# Designing an antibody against a molybdopterin synthase subunit

The target is the sulfur carrier subunit of bacterial molybdopterin synthase, a small protein that delivers sulfur during molybdenum cofactor synthesis.

Target sequence: MRSRNMMVITAKFFATFREVVGTNNLEMHVDRRAVVSNIIDVLEQQYPAFEGRLRKLALVAVNETYVQRQQKLQPKDVVAFFPPVSGG

The binder is an antibody Fv, with its heavy and light chains each numbered sequentially.

Starting design: VH: QVQLVESGPALVKPTQTLTLTCSFSGFSADTPGVGLSWIRQPPGKALEWLALIDYRGIKGYSSSLKTRLTISKDTSKSQVVLTMTNMDPVDTATYYCARIIELEDGSGDSVDLWGRGTLVTVSS VL: QPVLTQPPSASGTPGQRVTISCSGSSSNFEDLYISWYQQVPGTAPKLLIYGNNKRPSGVPDRFSGSKSATSASLAISGLQSEDEADYYCAALDTEYPPTFVFGGGTKLTVL

In silico complex, binder last:
């Protein structure tokens, strides 16, 4: 029953965020009740080179729609992270 | 030469779905930093942003109207379409197609081009 | 939801300088870039100011914008009768899911 409390999502990274992670896609196993901010927290911890920039600056889309950080995720969601073009 | 033209019904009955088309010319919707947006204005009231679709095809929606709105674009036809479900008399407004430009120099986003608007009346 | 607040009205006499304020409810207001729009009744809005203080081509230099950590201002110097219109501030708010937000508008009357 532990696998039923987990789900798989795909994280995608663009521009300078891709450079931090070293790939444009990661498959992530997360709690079924995860929201976007939970994903950000995990990624900031796994990749210290973000230095908080993912949390502070990312524009986040789920399945090609911009979402807020409290957006609940579903199995097989694609979560894309874009840095601001202008910085910020 | 650069322009946006809204088209769609002038009158819609309550509960019906509104479909608005914006035909644009003189620019590409795939150019980095370019987005297309729908903005409405009830008679005598403030402007209200509804939705955008950016050059990547990523969509954004007004949080209060998100469940009723769908935006899409067809770059080959130079069109952007807004669909709004379950129309109500309070949705009576002028609906504008607009272009939002994201500037690379860090000076943010702004609406640099507006269509003439189309009045949609929702009446039983 | 982010809210941009404007006074509902403003007034001045020809030749005077008038300012219209815009303040935000979100904690990230300091980081926002404000744009301003003029709407003459019965017409579509037009862009007056972008990037807090920049004027597009064709906008007279008597229109200017400024911004602080807590508010933004549109200033109109040398007020003219054709400046009688509704004025809106707006921003793309990136801290909440990217949402474009308009202020409630200010009706400017030229006395």
């Amino acid at each position: 029953m532990r696998s039923r409390n987990m789900m798989v999502i795909t994280a995608k990274f663009f521009a300078t965020f891709r450079e931090v992670v070293g790939t444009n896609n990661l498959e992530m196993h997360v709690d079924r009740r995860a929201v976007v901010s939970n994903i950000i927290d995990v990624l900031e911890q796994q990749y210290p080179a973000f230095e908080g920039r993912l949390r502070k600056l990312a524009l986040v889309a789920v399945n090609e729609t911009y979402v807020q950080r409290q957006q609940k995720l579903q199995p097989k969601d694609v979560v894309a992270f874009f840095p601001p073009v202008s910085g910020g | 030469q650069v322009q946006l033209v809204e088209s769609g019904p002038a009158l819609v009955k309550p509960t019906q779905t509104l479909t608005l088309t914006c035909s644009f010319s003189g620019f590409s919707a795939d150019t980095p930093g370019v987005g297309l947006s729908w903005i409405r204005q009830p008679p005598g009231k403030a402007l209200e942003w509804l939705a955008l679709i950016d050059y990547r095809g990523i969509k954004g929606y007004s949080s209060s109207l998100k469940t009723r709105l769908t935006i899409s674009k067809d770059t080959s036809k130079s069109q952007v379409v807004l669909t709004m479900t379950n129309m109500d008399p309070v949705d009576t407004a002028t609906y504008y197609c607009a272009r939002i430009i994201e500037l690379e120099d860090g000076s943010g986003d702004s609406v640099d081009l507006w269509g003439r608007g189309t009045l949609v009346t929702v009446s039983s | 939801q982010p809210v941009l607040t404007q006074p509902p009205s403003a007034s001045g006499t020809p030749g005077q300088r008038v300012t219209i304020s815009c303040s935000g409810s979100s904690s990230n207001f300091e980081d926002l870039y404000i744009s301003w729009y003029q709407q003459v009744p019965g017409t579509a809005p037009k862009l007056l100011i972008y990037g807090n203080n920049k004027r597009p081509s064709g906008v007279p230099d008597r229109f200017s914008g400024s911004k602080s950590a807590t508010s933004a201002s549109l200033a109109i110097s040398g007020l003219q009768s054709e400046d009688e219109a509704d004025y809106y501030c707006a921003a793309l708010d990136t801290e909440y899911p990217p949402t474009f937000v308009f202020g409630g508008g200010t009706k400017l009357t030229v006395l």

The site on the target centers on the loop from E64 to Q68, flanked by strand residues L59 and F82 and by V85 near the C-terminus. At the start, heavy CDR-H2 lies against target E64, T65, Y66 and F82, while light CDR-L3 meets target L59 and Y66 to Q68.

Every structure and binding effect here, however believable, is computed rather than measured. Each candidate is compared with the working design, the best one so far.

## Candidate 1

Q: What happens with heavy R56W/K59L and light P97D?

A: Predicted affinity falls sharply, and the complex cannot be modelled reliably. Heavy R56 had hydrogen-bonded to target Y66 and rested on F82, heavy K59 had paired backbone to backbone with target E64 and Y66, and light P97 had touched target V67. The candidate removes two positive charges and puts an acid at a nonpolar contact. Any of these changes could be responsible, and the starting design stays.

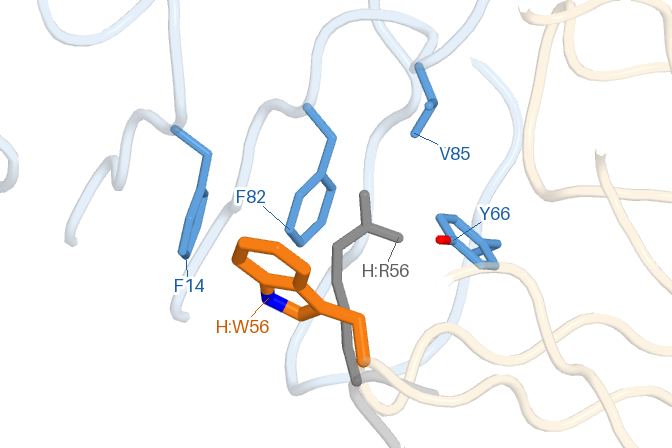
Heavy R56W is laid onto the earlier pose near target F14, Y66, F82 and V85, with the old side chain gray, the new one orange and target residues blue. Here and below, any dashes link polar atoms that lie close in one sampled model; the text counts only contacts that most of the models share.

## Candidate 2

Q: How does heavy G106L, in CDR-H3, fare?

A: Predicted affinity falls. Heavy G106 only grazed target S86, and leucine finds no lasting contact. Elsewhere, heavy R56 loses its hydrogen bond to target Y66. Glycine may allow a loop shape that leucine disfavors, though the contacts do not show how the effect reaches CDR-H2. The mutation is dropped.

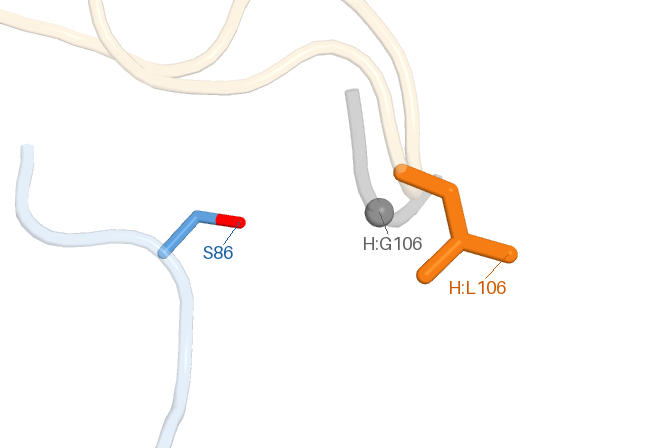
Heavy G106L is shown with target S86.

## Candidate 3

Q: What follows from heavy K59H with light T94I?

A: A steep fall in predicted affinity follows, with no dependable binding pose. Heavy K59 had bonded through its backbone to target E64 and Y66, and light T94 had leaned on target L59. Histidine could in principle keep those bonds, but it is shorter than lysine and mostly uncharged, a possible drawback beside acidic E64. The isoleucine's share is unknown, and neither mutation is kept.

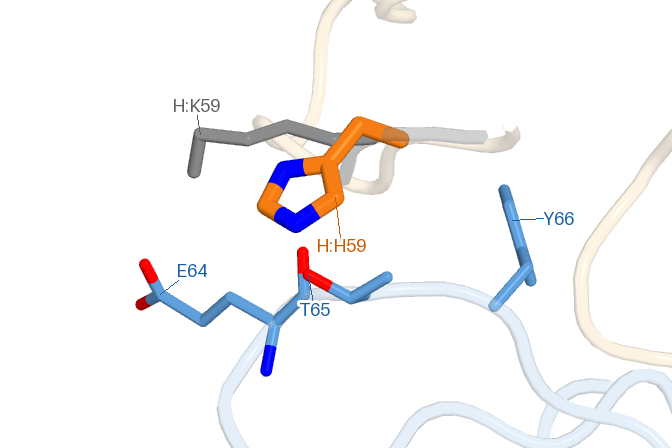
Heavy K59H is overlaid on the earlier pose beside target E64, T65 and Y66.

## Candidate 4

Q: Does heavy L103V make a difference?

A: Predicted affinity is essentially unchanged. Neither leucine nor valine at this CDR-H3 position holds a contact with the target, so shortening the side chain probably matters little. The starting design remains the working design.

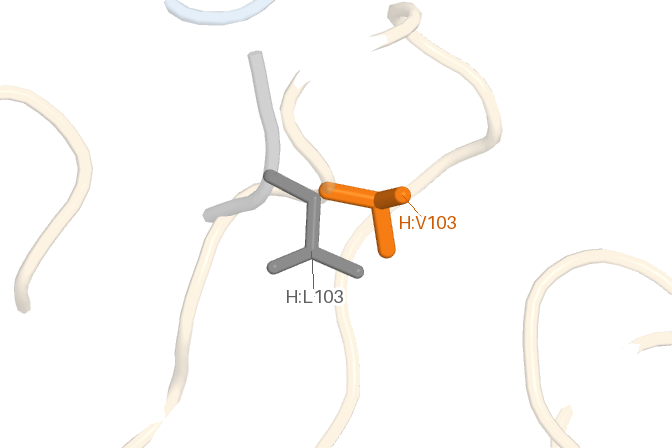
Heavy L103V is shown, with no target residue near enough to draw.

## Candidate 5

Q: What does light P97V do?

A: Predicted affinity rises. Proline packed only against target V67, whereas valine also reaches Y66 and Q68. The pose shifts, so that light P98 gains contact with target L59 while light Y96 no longer rests on Q68. Valine stays nonpolar but lifts proline's backbone constraint, which may let CDR-L3 settle along the target loop. This becomes the working design.

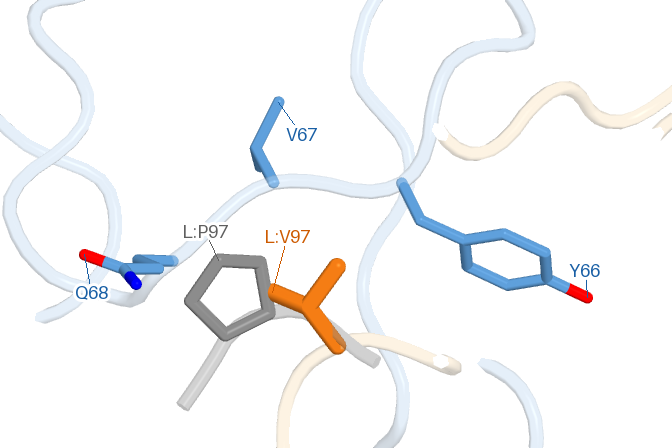
Light P97V is shown against target Y66, V67 and Q68.

## Candidate 6

Q: Where does light L92F/V97Y leave the design?

A: Predicted affinity stays about level. Light position 92 has no stable target contact with either side chain. Light Y97 keeps valine's contact with target Y66, trades V67 for L59, and forms a backbone hydrogen bond to Q68.

As the pose moves, heavy D54 packs against target Y66 and light Y96 returns to Q68, but light P98 leaves L59. Gains and losses appear to cancel, and the working design keeps light L92 and V97.

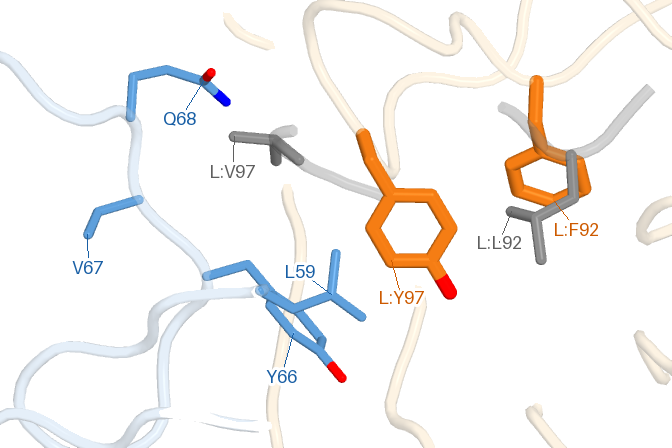
Light V97Y and L92F are shown with target L59, Y66, V67 and Q68.

## Candidate 7

Q: What is the effect of heavy P32S/E102R?

A: The pair raises predicted affinity. In CDR-H1, heavy P32 had no persistent contact, but serine hydrogen-bonds to the backbone of G88, the target's last residue. Light T94 also regains contact with target L59.

Heavy position 102 has no steady partner just before or after the change, although reversing its charge might ease the approach to the target's acidic C-terminus. The two contributions cannot be separated, and both mutations are carried forward.

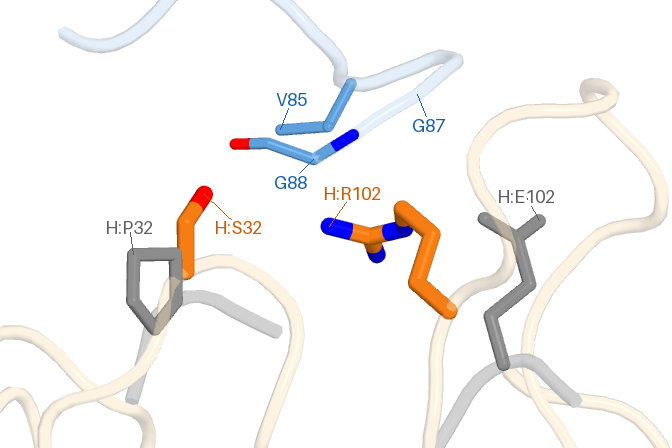
Heavy E102R and P32S are shown with target V85, G87 and G88.

## Candidate 8

Q: How do heavy Y55F/I58Y and light Y96W turn out?

A: Predicted affinity falls a long way, and the model finds no trustworthy placement. Heavy Y55 had no regular contact, and light Y96 lay against target R69. Heavy I58 had nestled among target E64, T65, Y66 and F82, where a tyrosine ring may be too bulky. Crowding there is plausible, but the larger ring at light 96 could also contribute. All three mutations are discarded.

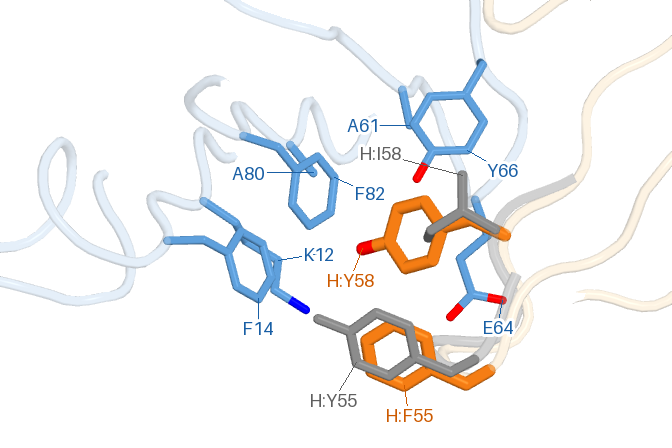
Heavy I58Y and Y55F are shown with target residues including A61, E64, Y66 and F82.

## Candidate 9

Q: What comes of light Y96R/P98Y?

A: There is a large fall in predicted affinity. Light Y96 had packed against target R69, but arginine only brushes Q68 and R69, perhaps because like charges repel. Tyrosine at light 98 keeps proline's contact with target Y66 but loses L59, and light T94 loses L59 too. Either mutation might loosen this edge of the interface, and neither is adopted.

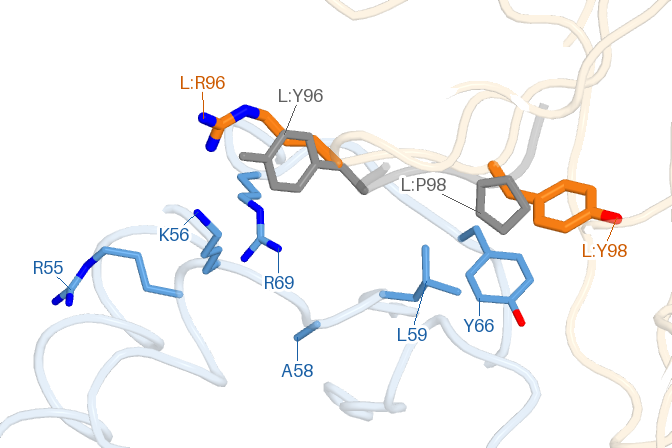
Light Y96R and P98Y are shown with target residues including L59, Y66 and R69.

## Candidate 10

Q: What results from heavy Y55R/Y61K with light Y96D?

A: Predicted affinity falls. Heavy position 55 still has no firm contact, and heavy K61 merely skims target T65, which the tyrosine had covered. Light D96 gives up the tyrosine's contact with target R69 and instead packs against and hydrogen-bonds to Q68.

The pose shifts, and light T94 comes away from target L59. The new hydrogen bond seemingly cannot repay the lost packing, so the working design stands.

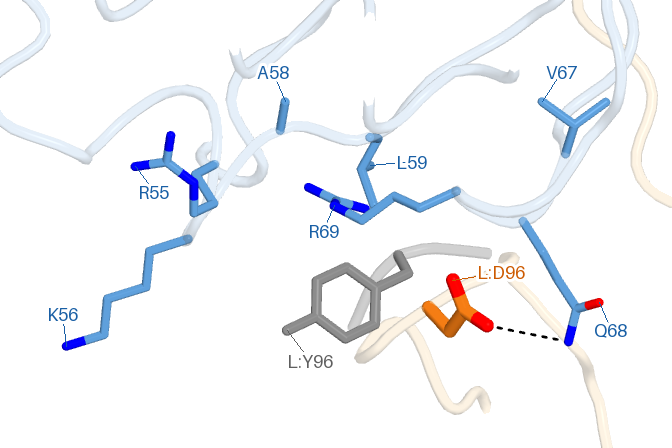
Light Y96D is shown with target residues including V67, Q68 and R69.

## Candidate 11

Q: What does light L92F do by itself?

A: It leaves predicted affinity much the same. As in candidate 6, neither leucine nor phenylalanine engages the target, so the ring seems to be tolerated without adding anything. Leucine stays.

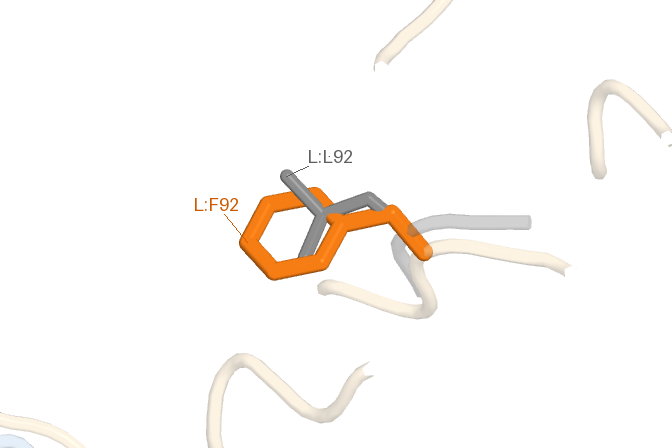
Light L92F is shown, with no target residue within drawing range.

## Candidate 12

Q: How does the design respond to heavy G35Q/Y55Q with light T94L?

A: It responds with a rise in predicted affinity. Light T94 touched only target L59, while the longer, nonpolar leucine spans L59 and P84. Neither heavy position has a lasting target contact before or after. Better coverage of this hydrophobic patch is a likely explanation, though the glutamines could help indirectly. All three mutations enter the working design.

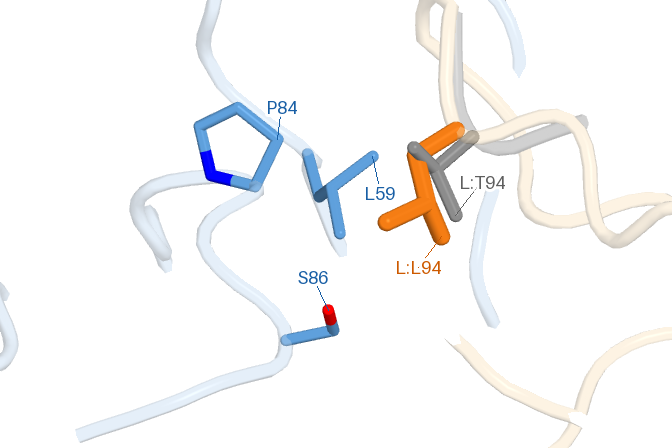
Light T94L is shown beside target L59, P84 and S86.

## Candidate 13

Q: What happens with heavy D54L/R56I/Y61L?

A: Predicted affinity falls steeply, and the binding pose becomes uncertain. Heavy D54 and R56 had both hydrogen-bonded to target Y66, with R56 also lying on F82, and heavy Y61 had packed against target T65. Leucine and isoleucine side chains cannot form hydrogen bonds, so Y66 probably loses its polar partners. No single mutation can be blamed, and the set is dropped.

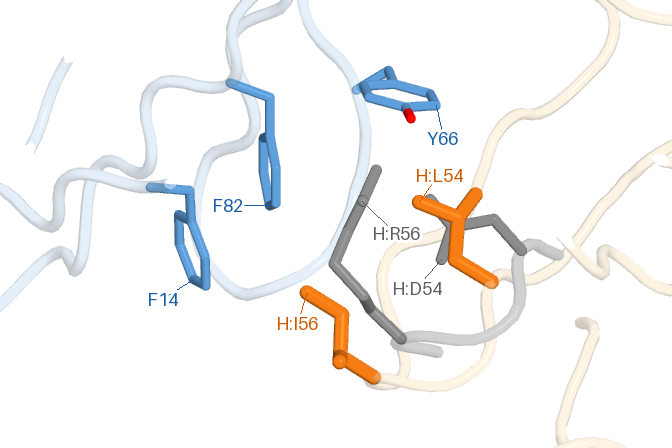
Heavy R56I and D54L are shown with target F14, Y66 and F82.

## Candidate 14

Q: How does heavy K59L with light L94M compare?

A: Predicted affinity falls heavily. Leucine at heavy 59 preserves the backbone hydrogen bonds to target E64 and Y66, but loses the salt bridge that lysine makes with E64 in the working design. Light M94 hardly reaches target L59 and no longer meets P84. Both losses may count, and the backbone pairing appears insufficient to offset them. Neither mutation is kept.

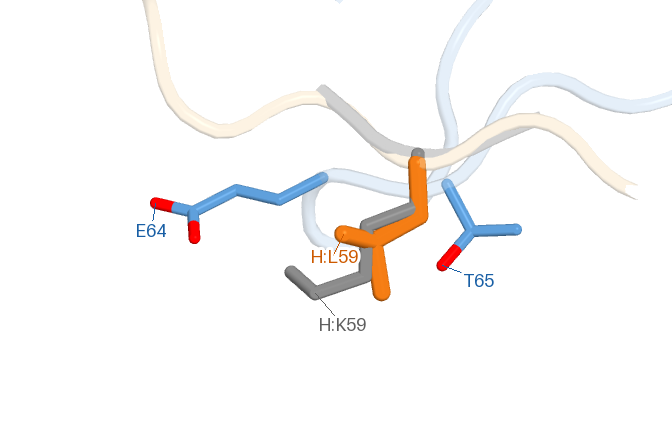
Heavy K59L is shown next to target E64 and T65.

## Candidate 15

Q: What is the outcome of light L94F?

A: Predicted affinity falls. Phenylalanine keeps leucine's contact with target L59 but exchanges P84 for V85. Heavy R102 also picks up target V85, and light V97 packs against target Y66. These added contacts do not explain the decline, though a flat ring may fit between L59 and P84 less well than leucine. The working design retains light L94.

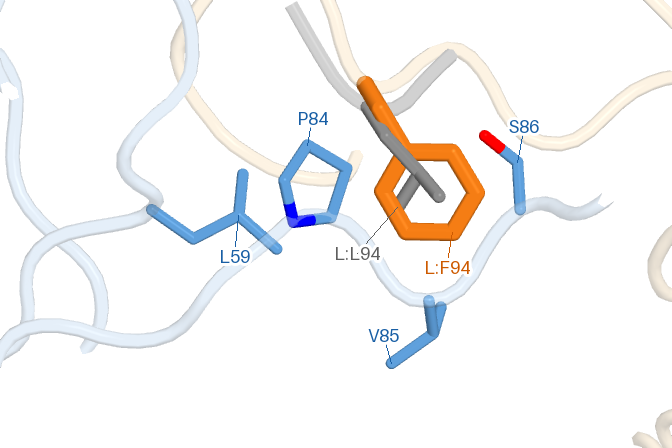
Light L94F is shown with target L59, P84, V85 and S86.

## Candidate 16

Q: What do heavy R56E/I101G/S110V bring?

A: They bring a sharp fall in predicted affinity. Heavy E56 lacks arginine's hydrogen bond to target Y66 and its packing on F82, only grazing F14 and F82. Heavy positions 101 and 110 make no steady contact either way, but could alter the shape of CDR-H3.

New contacts of heavy I58 with target A61, heavy R102 with V85 and light L94 with S86 do not compensate. Losing the arginine is the most visible likely cause, and the mutations are set aside.

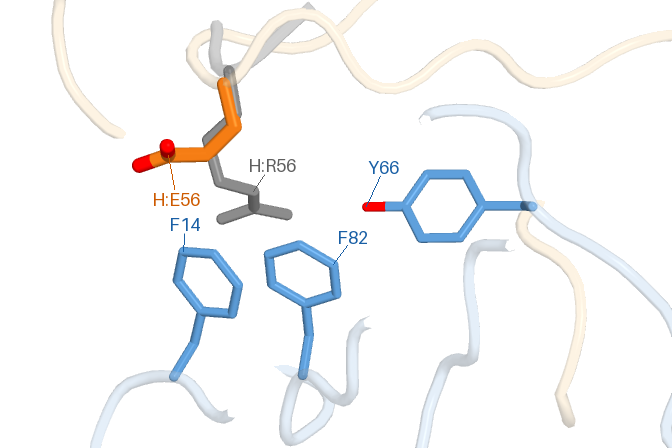
Heavy R56E is shown with target F14, Y66 and F82.

## The final design

The best design is candidate 12, which carries heavy P32S/G35Q/Y55Q/E102R and light T94L/P97V. Its predicted affinity is far above that of the start, and its interface is modelled with confidence.

Final design: VH: QVQLVESGPALVKPTQTLTLTCSFSGFSADTSGVQLSWIRQPPGKALEWLALIDQRGIKGYSSSLKTRLTISKDTSKSQVVLTMTNMDPVDTATYYCARIIRLEDGSGDSVDLWGRGTLVTVSS VL: QPVLTQPPSASGTPGQRVTISCSGSSSNFEDLYISWYQQVPGTAPKLLIYGNNKRPSGVPDRFSGSKSATSASLAISGLQSEDEADYYCAALDLEYVPTFVFGGGTKLTVL

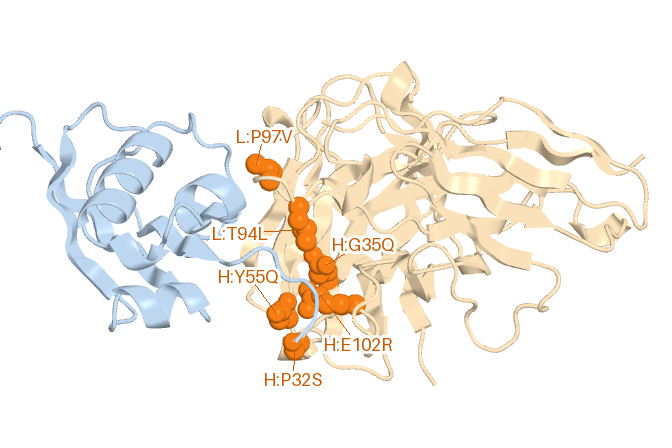
The whole final complex is shown with the target pale blue, the binder pale orange and the side chains that differ from the start as orange spheres.

## What this target wants

The predictions favor keeping the CDR-H2 contacts intact. Heavy D54 and R56 supply hydrogen bonds to target Y66, and heavy I58 offers a compact nonpolar side chain beside Y66 and F82. Heavy K59 combines backbone pairing with a positive charge for target E64, while heavy Y61 lays a ring on T65. Every candidate that altered these positions lowers predicted affinity, although each carried several mutations.

In CDR-L3, the predictions favor nonpolar packing of the right shape. Light L94 spans target L59 and P84, light V97 lies along V67 and Q68, light P98 meets L59 and Y66, and light Y96 rests on R69. Heavy S32, Q35, Q55 and R102 come from combinations with higher predicted affinity, but have no steady contact in the final model, so their individual value is unknown.

The predictions argue against removing the charges at heavy 54, 56 and 59, enlarging heavy 58, charging light 96, or placing phenylalanine at light 94 or leucine at heavy 106. Only the last two were tried alone. Conservative swaps away from the interface, as at heavy 103 and light 92, leave predicted affinity about where it was.